# Fitting a nanobody to the helices of a DUF3077 protein

How can one binder accommodate both oily and charged side chains on a helical surface? The target, a DUF3077 domain-containing protein from Gammaproteobacteria, poses this problem with leucine, valine and methionine alongside histidine, arginine and glutamate. All structures and binding effects described here are computed, not measured.

Target sequence: MALFAVQGDVPFEQAFSELSVMLGCIRHLTTEAEMENDRQAGSAARILSGLAKALIDDMELGLRKALVSHK

Starting nanobody: QVQLQESGGGLEQPGGSLRLSCATSGVILSRNLVGWYRQAPGKQRELVATFVGASIKIYADFVEGRFTISRDNAKNTVYLQMNGLRPEDTAVYYCHAGIIDTPYDSYADYWGQGTQVTVSS

Here is the predicted structure of the unmutated complex.
Amino acid sequence: MALFAVQGDVPFEQAFSELSVMLGCIRHLTTEAEMENDRQAGSAARILSGLAKALIDDMELGLRKALVSHK
Amino acid sequence: QVQLQESGGGLEQPGGSLRLSCATSGVILSRNLVGWYRQAPGKQRELVATFVGASIKIYADFVEGRFTISRDNAKNTVYLQMNGLRPEDTAVYYCHAGIIDTPYDSYADYWGQGTQVTVSS
């Protein structure tokens, strides 16, 4: 994955930025689901939260590899 | 200033196709919610498909693989390719931008004027 192809902090900064956007979108979609009774927005938020979990797990794995590889 | 302008709606037969376009300005497509909602007469507006940030696409379950969201970042344009149209897809389709990085812990929603899609029964 491109996130783990470059040594240093740049891939993790990009991953953090993507995670931040995903969490903001989740907050927006869950608010819409509650306030507008939009079932599709609620389903979208659920799916997106699973993707965010997968991303942070990948970030954790990449951090462990980077620490081993560089030190 | 965020501006959203839809085009591409029209009248189609069941099973037909339409491609909606949304010209955007003032929105960073890769950092926000940008996509499509629809509203049929007498119904609440509902999510159809949206980009989430850089590359994630999310579709409503009723899409069932018939619609595809895409974008051209160089042109600041988001598209909705609609195939296999059904009479129940008849609605006004709105381009939507949900700006998620706002002060005061509130969300800014921007909506286009809408484009009518009508699928004959």

Numbering runs sequentially along each chain rather than following an antibody scheme. The nanobody contacts the target through its framework and its binding loops, CDR1, CDR2 and CDR3. Each step mutates the reference, meaning the best design so far, and is compared with it.

## Step 1: G98N

Is G98N predicted to give the target a stronger partner than the reference? No, a weaker one. Binder Gly98, in CDR3, only grazes target His28, and with asparagine there no reliable binding arrangement emerges. The space may be too tight for an amide side chain.

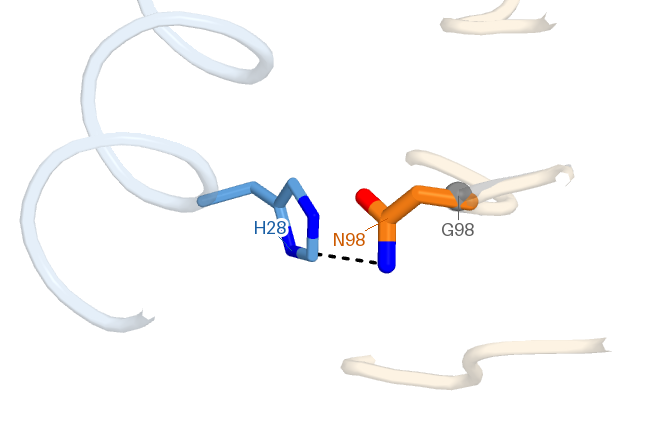
G98N beside target His28, with the old side chain in gray, the new one in orange and the target residue in blue. These views use one predicted model apiece and draw its polar contacts as dashes; a bond that most other predictions lack is treated as absent in the text.

## Step 2: I58G

Does I58G make the modelled binder stickier? No, less sticky. Ile58, in CDR2, rests against target Ala44 and Leu48. Glycine leaves the docking uncertain, probably because it removes that hydrophobic cover and loosens the backbone.

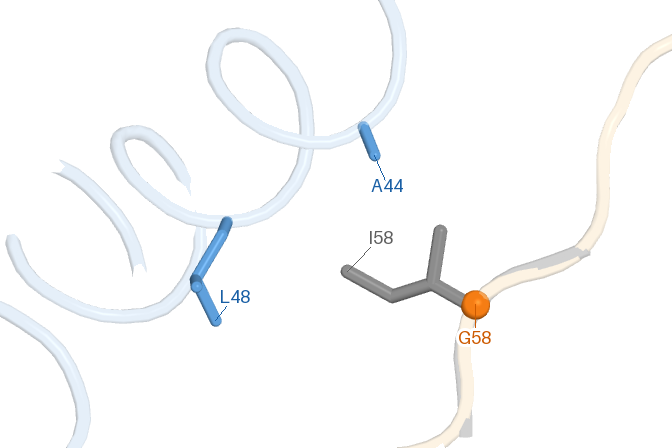
I58G laid onto the earlier design's pose, with target Ala44 and Leu48.

## Step 3: I58F/G98R

Does I58F/G98R tend to improve or spoil predicted binding? It tends to spoil it, and the binder's placement becomes uncertain. An aromatic ring might crowd target Ala44 and Leu48, or arginine might not fit beside target His28. Either mutation could be responsible.

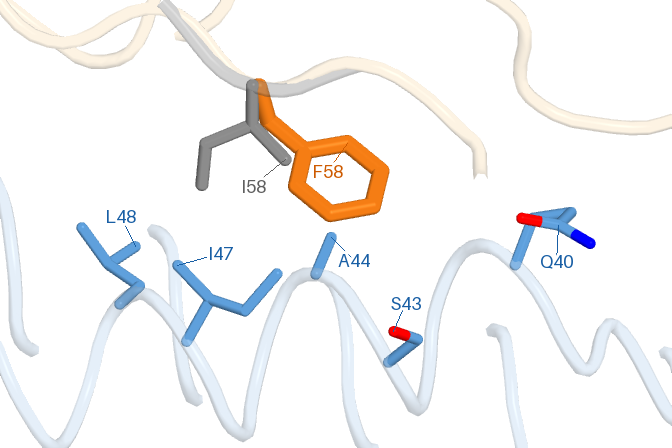
I58F laid onto the earlier design's pose, with target Gln40, Ser43, Ala44, Ile47 and Leu48.

## Step 4: I99L

Should I99L give the target a stronger partner? Yes, the prediction is a stronger one. In CDR3, Ile99 has no lasting target contact, whereas leucine brushes target His28. Framework Leu47 also gains contact with target Ala41. These small changes hardly explain the gain, though leucine's different branching may help the loop settle. I99L joins the reference.

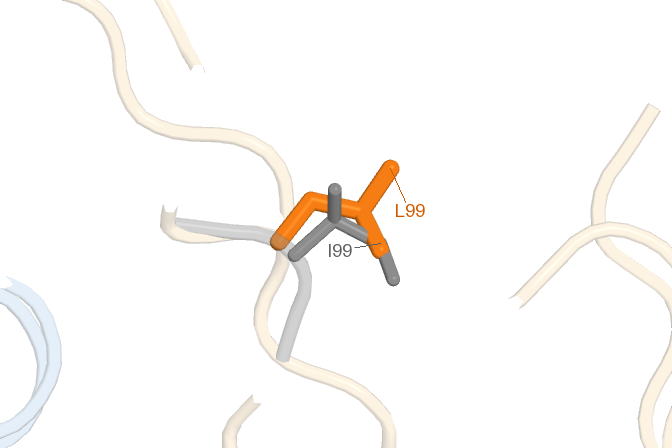
I99L, with no target residue close enough to be drawn.

## Step 5: Y104Q/Y107H

Is Y104Q/Y107H expected to make the binder stickier? No, about equally sticky. In CDR3, Gln104 makes a backbone hydrogen bond with target Arg27, which Tyr104 only skims. Binder Tyr107 lies against target His28 and Thr31 and hydrogen-bonds to Glu32; histidine keeps the Thr31 contact and bonds to His28 instead. Binder Leu47 loses target Ala41. Gains and losses may cancel, and the reference stands.

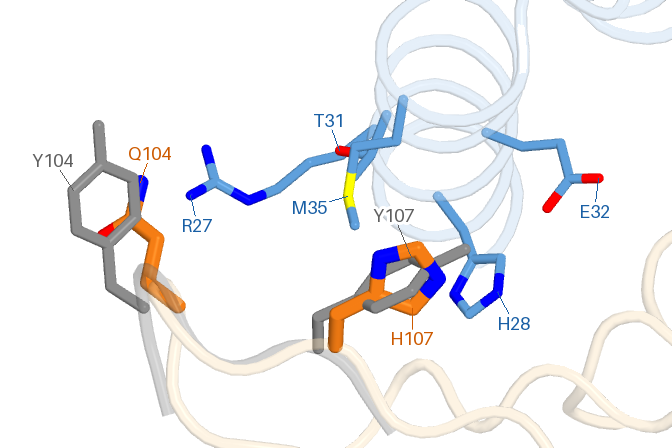
Y104Q/Y107H with target Arg27, His28, Thr31, Glu32 and Met35.

## Step 6: L33T

Does L33T improve or spoil computed binding? It spoils it. Leu33, in CDR1, spans target Cys25, His28 and Leu29, while the shorter, more polar threonine reaches only Cys25. Binder Tyr107 also loses target Thr31. New contacts appear elsewhere, including a salt bridge from framework Arg45 to target Glu32, but apparently cannot replace the lost packing.

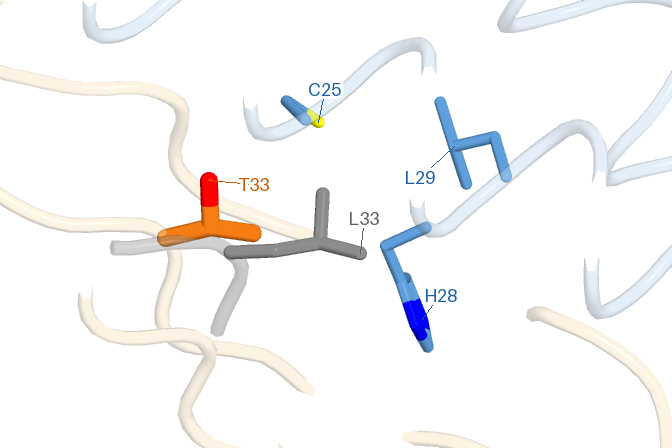
L33T with target Cys25, His28 and Leu29.

## Step 7: D109S

Is the target predicted to gain a stronger partner from D109S? Yes, a stronger partner. Asp109, in CDR3, sits against target His28 but brings its negative charge close to target Glu32. Neutral serine only lightly touches His28, so relief from repulsion seems worth more than the lost contact. D109S is carried forward.

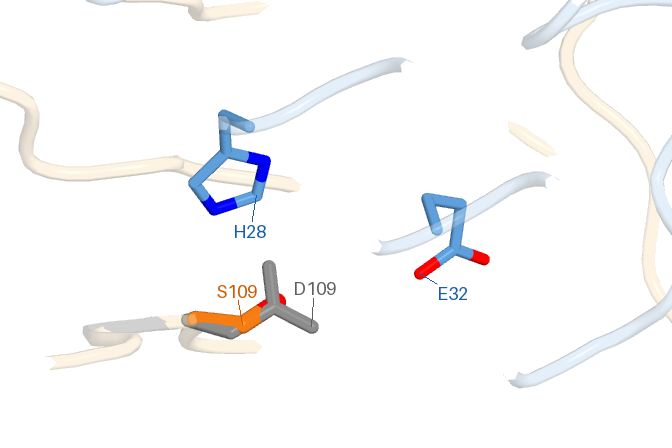
D109S with target His28 and Glu32.

## Step 8: P103R

Does P103R make the binder stickier in the model? No, far less sticky. Pro103, in CDR3, has only a glancing contact with target Arg27, yet replacing it with arginine leaves no dependable pose. Proline may hold the loop in shape, and a positive charge near Arg27 could add repulsion.

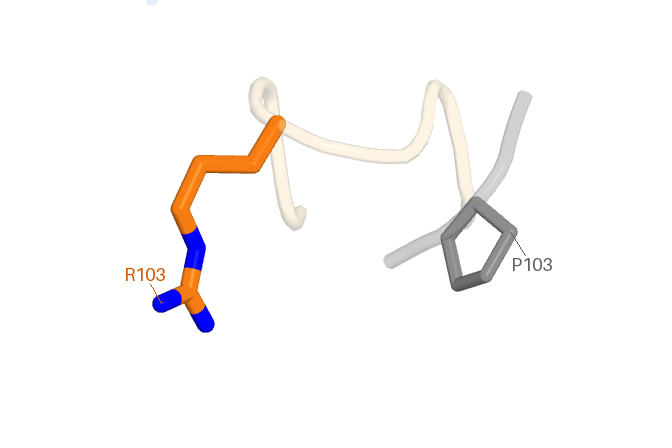
P103R laid onto the earlier design's pose, with no target residue close enough to be drawn.

## Step 9: G98A

Is G98A expected to improve or spoil binding? It seems to do neither. Alanine's methyl group settles against target His28, and framework Tyr37 gains a hydrogen bond to target Glu32. Meanwhile, binder Tyr107 loses its packing against His28, and binder Leu47 loses target Ala41. There seems to be room for a methyl group but no net benefit, so the reference keeps glycine.

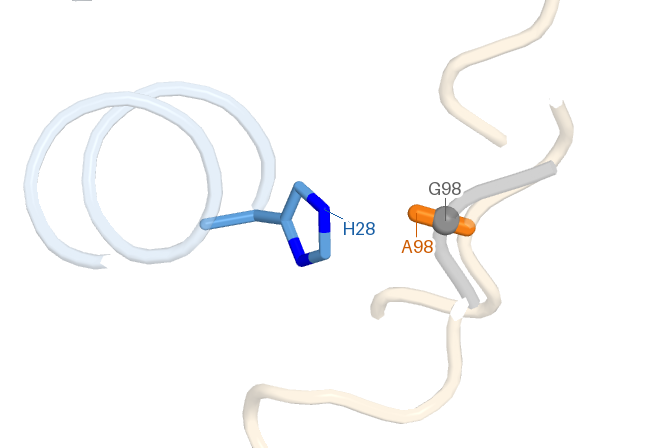
G98A beside target His28.

## Step 10: Y107S/S109Q

Does Y107S/S109Q offer the target a stronger predicted partner? No, a weaker one. Binder Tyr107 now covers target His28, Thr31 and Met35 and hydrogen-bonds to Glu32, whereas serine just grazes His28. Binder Gln109 only brushes His28 and Glu32, though binder Tyr37 gains a hydrogen bond to the latter. Lost coverage is a plausible cause, but the mutations are not separated.

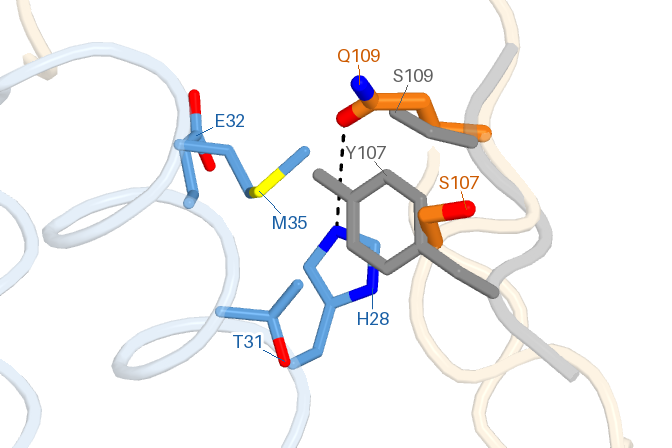
Y107S/S109Q with target His28, Thr31, Glu32 and Met35.

## Step 11: V52L/I100R

Is the binder predicted to be stickier with V52L/I100R? No, far less sticky, with no trustworthy placement. In the reference, CDR2 Val52 meets target Cys25 and Leu48, and CDR3 Ile100 covers target Val21, Gly24 and Cys25. Leucine may overfill the first site, while arginine brings charge to a nonpolar patch. Either could disrupt docking.

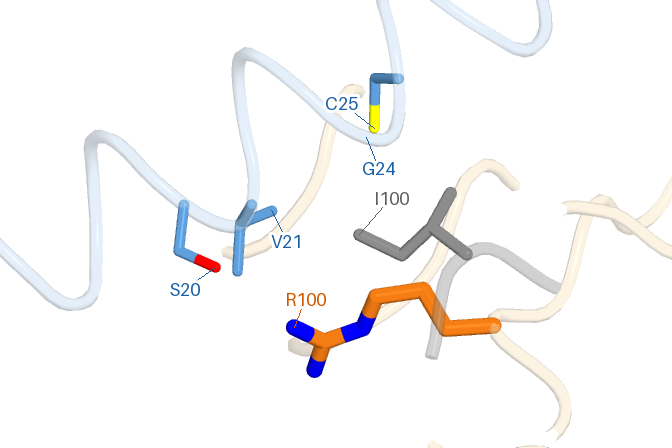
I100R laid onto the earlier design's pose, with target Ser20, Val21, Gly24 and Cys25.

## Step 12: V52L/L99V

Does V52L/L99V tend to improve or spoil modelled binding? It spoils it badly, again leaving the pose unresolved. Two large losses now share V52L, which suggests crowding against target Cys25 and Leu48. However, binder Val99 branches near the backbone like the earlier isoleucine and replaces the leucine that brushes target His28, so it may contribute.

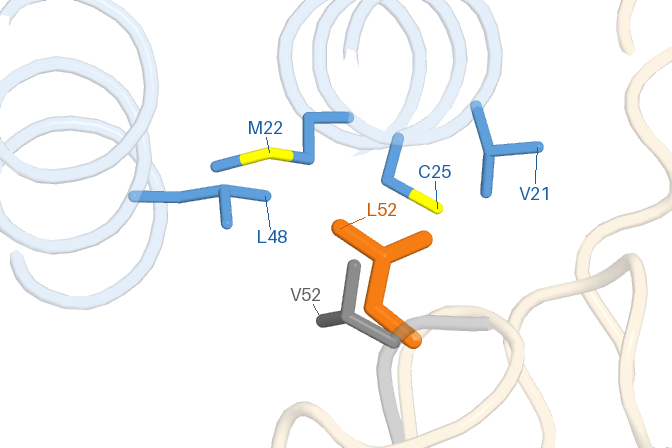
V52L laid onto the earlier design's pose, with target Val21, Met22, Cys25 and Leu48.

## Step 13: P103F/Y107F

Should P103F/Y107F make a stronger partner for the target? No, it is predicted to make a weaker one. Binder Phe103 finds no stable contact. Binder Phe107 keeps target His28 and Thr31 and adds Arg27, but gives up Met35 and, lacking a hydroxyl, the hydrogen bond to Glu32. Those losses or the removal of proline's rigidity could account for the result.

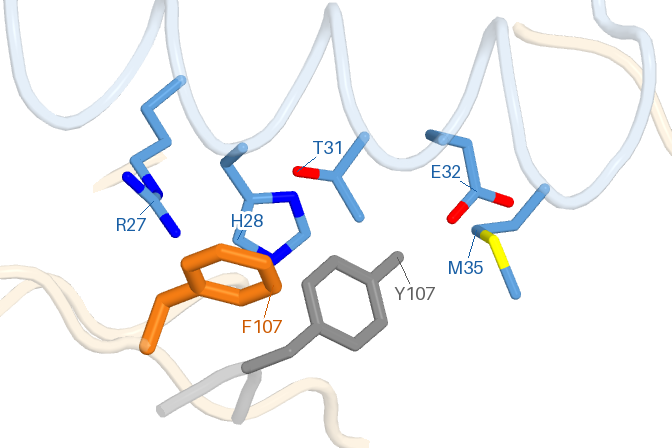
Y107F with target Arg27, His28, Thr31, Glu32 and Met35.

## Step 14: I100L/A108S

Does I100L/A108S make the computed binder stickier? No, less sticky. Binder Leu100 meets the same target Val21, Gly24 and Cys25 as isoleucine. Nearby in CDR3, Ser108 skims target His28 just as alanine does. The contacts do not explain this loss.

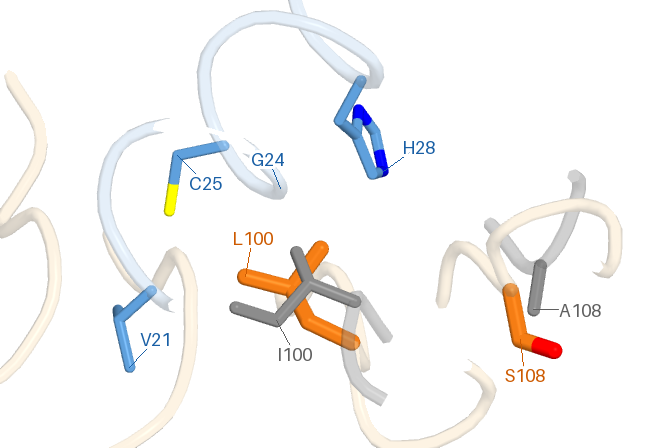
I100L/A108S with target Val21, Gly24, Cys25 and His28.

## Step 15: L33I/G98F/L99F

Does L33I/G98F/L99F improve or spoil predicted binding? It spoils it severely, and no convincing complex forms. All three binder positions border target His28, and Leu33 also covers target Cys25 and Leu29. Adding two rings while reshaping that leucine probably crowds the area, though no single mutation can be blamed.

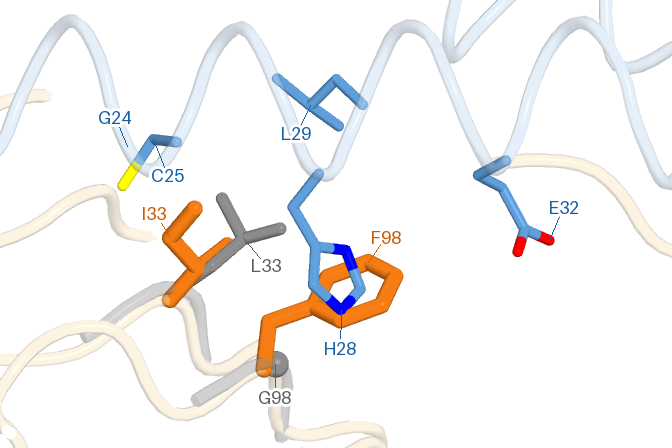
L33I and G98F laid onto the earlier design's pose, with target Gly24, Cys25, His28, Leu29 and Glu32.

## Step 16: R31H/V52A

Is R31H/V52A expected to give the target a stronger partner? Yes, a stronger one. In CDR1, His31 rests against target Val21, which arginine only grazes. Binder Ala52 retains target Cys25 and Leu48 with less bulk. Binder Tyr107 gains packing against target Glu32, while binder Leu47 loses target Ala41. Either mutation may ease the fit, and both enter the reference.

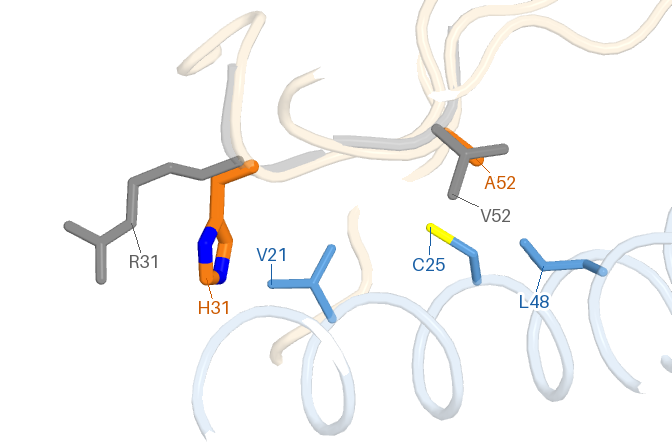
R31H/V52A with target Val21, Cys25 and Leu48.

## Step 17: H31R/D105N/Y107L

Does H31R/D105N/Y107L make the modelled binder stickier? Yes, stickier. Restored binder Arg31 again only grazes target Val21. In CDR3, Asn105 hydrogen-bonds to target Arg27 through both backbone and side chain, where Asp105 makes only slight contact. Binder Leu107 lies against target Arg27, His28 and Thr31, giving up Glu32 and Met35.

Elsewhere, binder Arg45 forms a salt bridge with target Glu32, binder Leu99 gains a backbone hydrogen bond with target His28, and binder Leu47 regains target Ala41. Binder Thr102 loses its backbone bond with target Arg27. The benefit may come from this wider rearrangement, and all three mutations are kept.

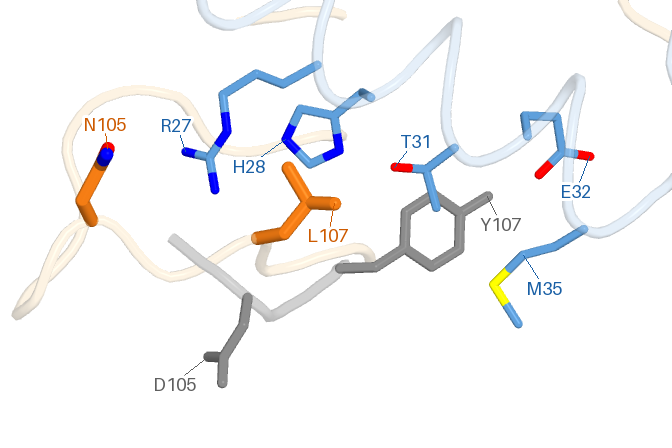
D105N and Y107L with target Arg27, His28, Thr31, Glu32 and Met35.

## What this target asks of a binder

The best design overall carries V52A/I99L/D105N/Y107L/D109S. It is predicted to bind far better than the start, with a confidently modelled interface.

Final nanobody: QVQLQESGGGLEQPGGSLRLSCATSGVILSRNLVGWYRQAPGKQRELVATFAGASIKIYADFVEGRFTISRDNAKNTVYLQMNGLRPEDTAVYYCHAGLIDTPYNSLASYWGQGTQVTVSS

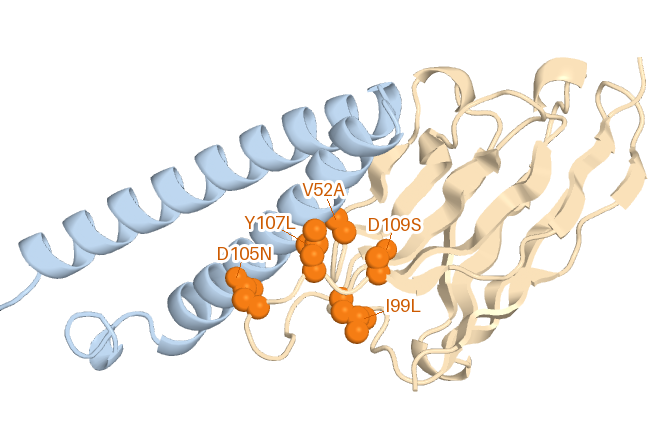
The whole final complex, with the target in pale blue, the binder in pale orange and side chains that differ from the start as orange spheres.

The predictions favor closely fitted aliphatic side chains over the target's nonpolar surface. Binder Leu33 covers target Cys25, His28 and Leu29, and binder Ile100 covers target Val21, Gly24 and Cys25. In CDR2, Ile58 meets target Ala44, a small residue at 52 meets target Cys25 and Leu48, and the unmutated Ile56 meets target Met22, Leu48 and Leu51.

Around target Arg27 and His28, they favor a CDR3 with glycine or alanine at 98, leucine at 99, proline at 103 and a neutral serine at 109. Asn105 supplies hydrogen bonds and Leu107 supplies packing, although their benefit appears only in combination.

The framework contributes too, though it is never mutated here. Binder Arg45 pairs with target Glu32 and Glu36, binder Asp61 bonds with target Arg39 and Gln40, and binder Leu47 lies against target Gln40 and Ala41.

The predictions argue against stripping hydrophobic cover from binder positions 33 and 58, enlarging 98 beyond alanine, putting arginine at 103 or placing a negative charge beside target Glu32. Extra bulk at 52 and charge at 100 also look risky, though neither is tried alone.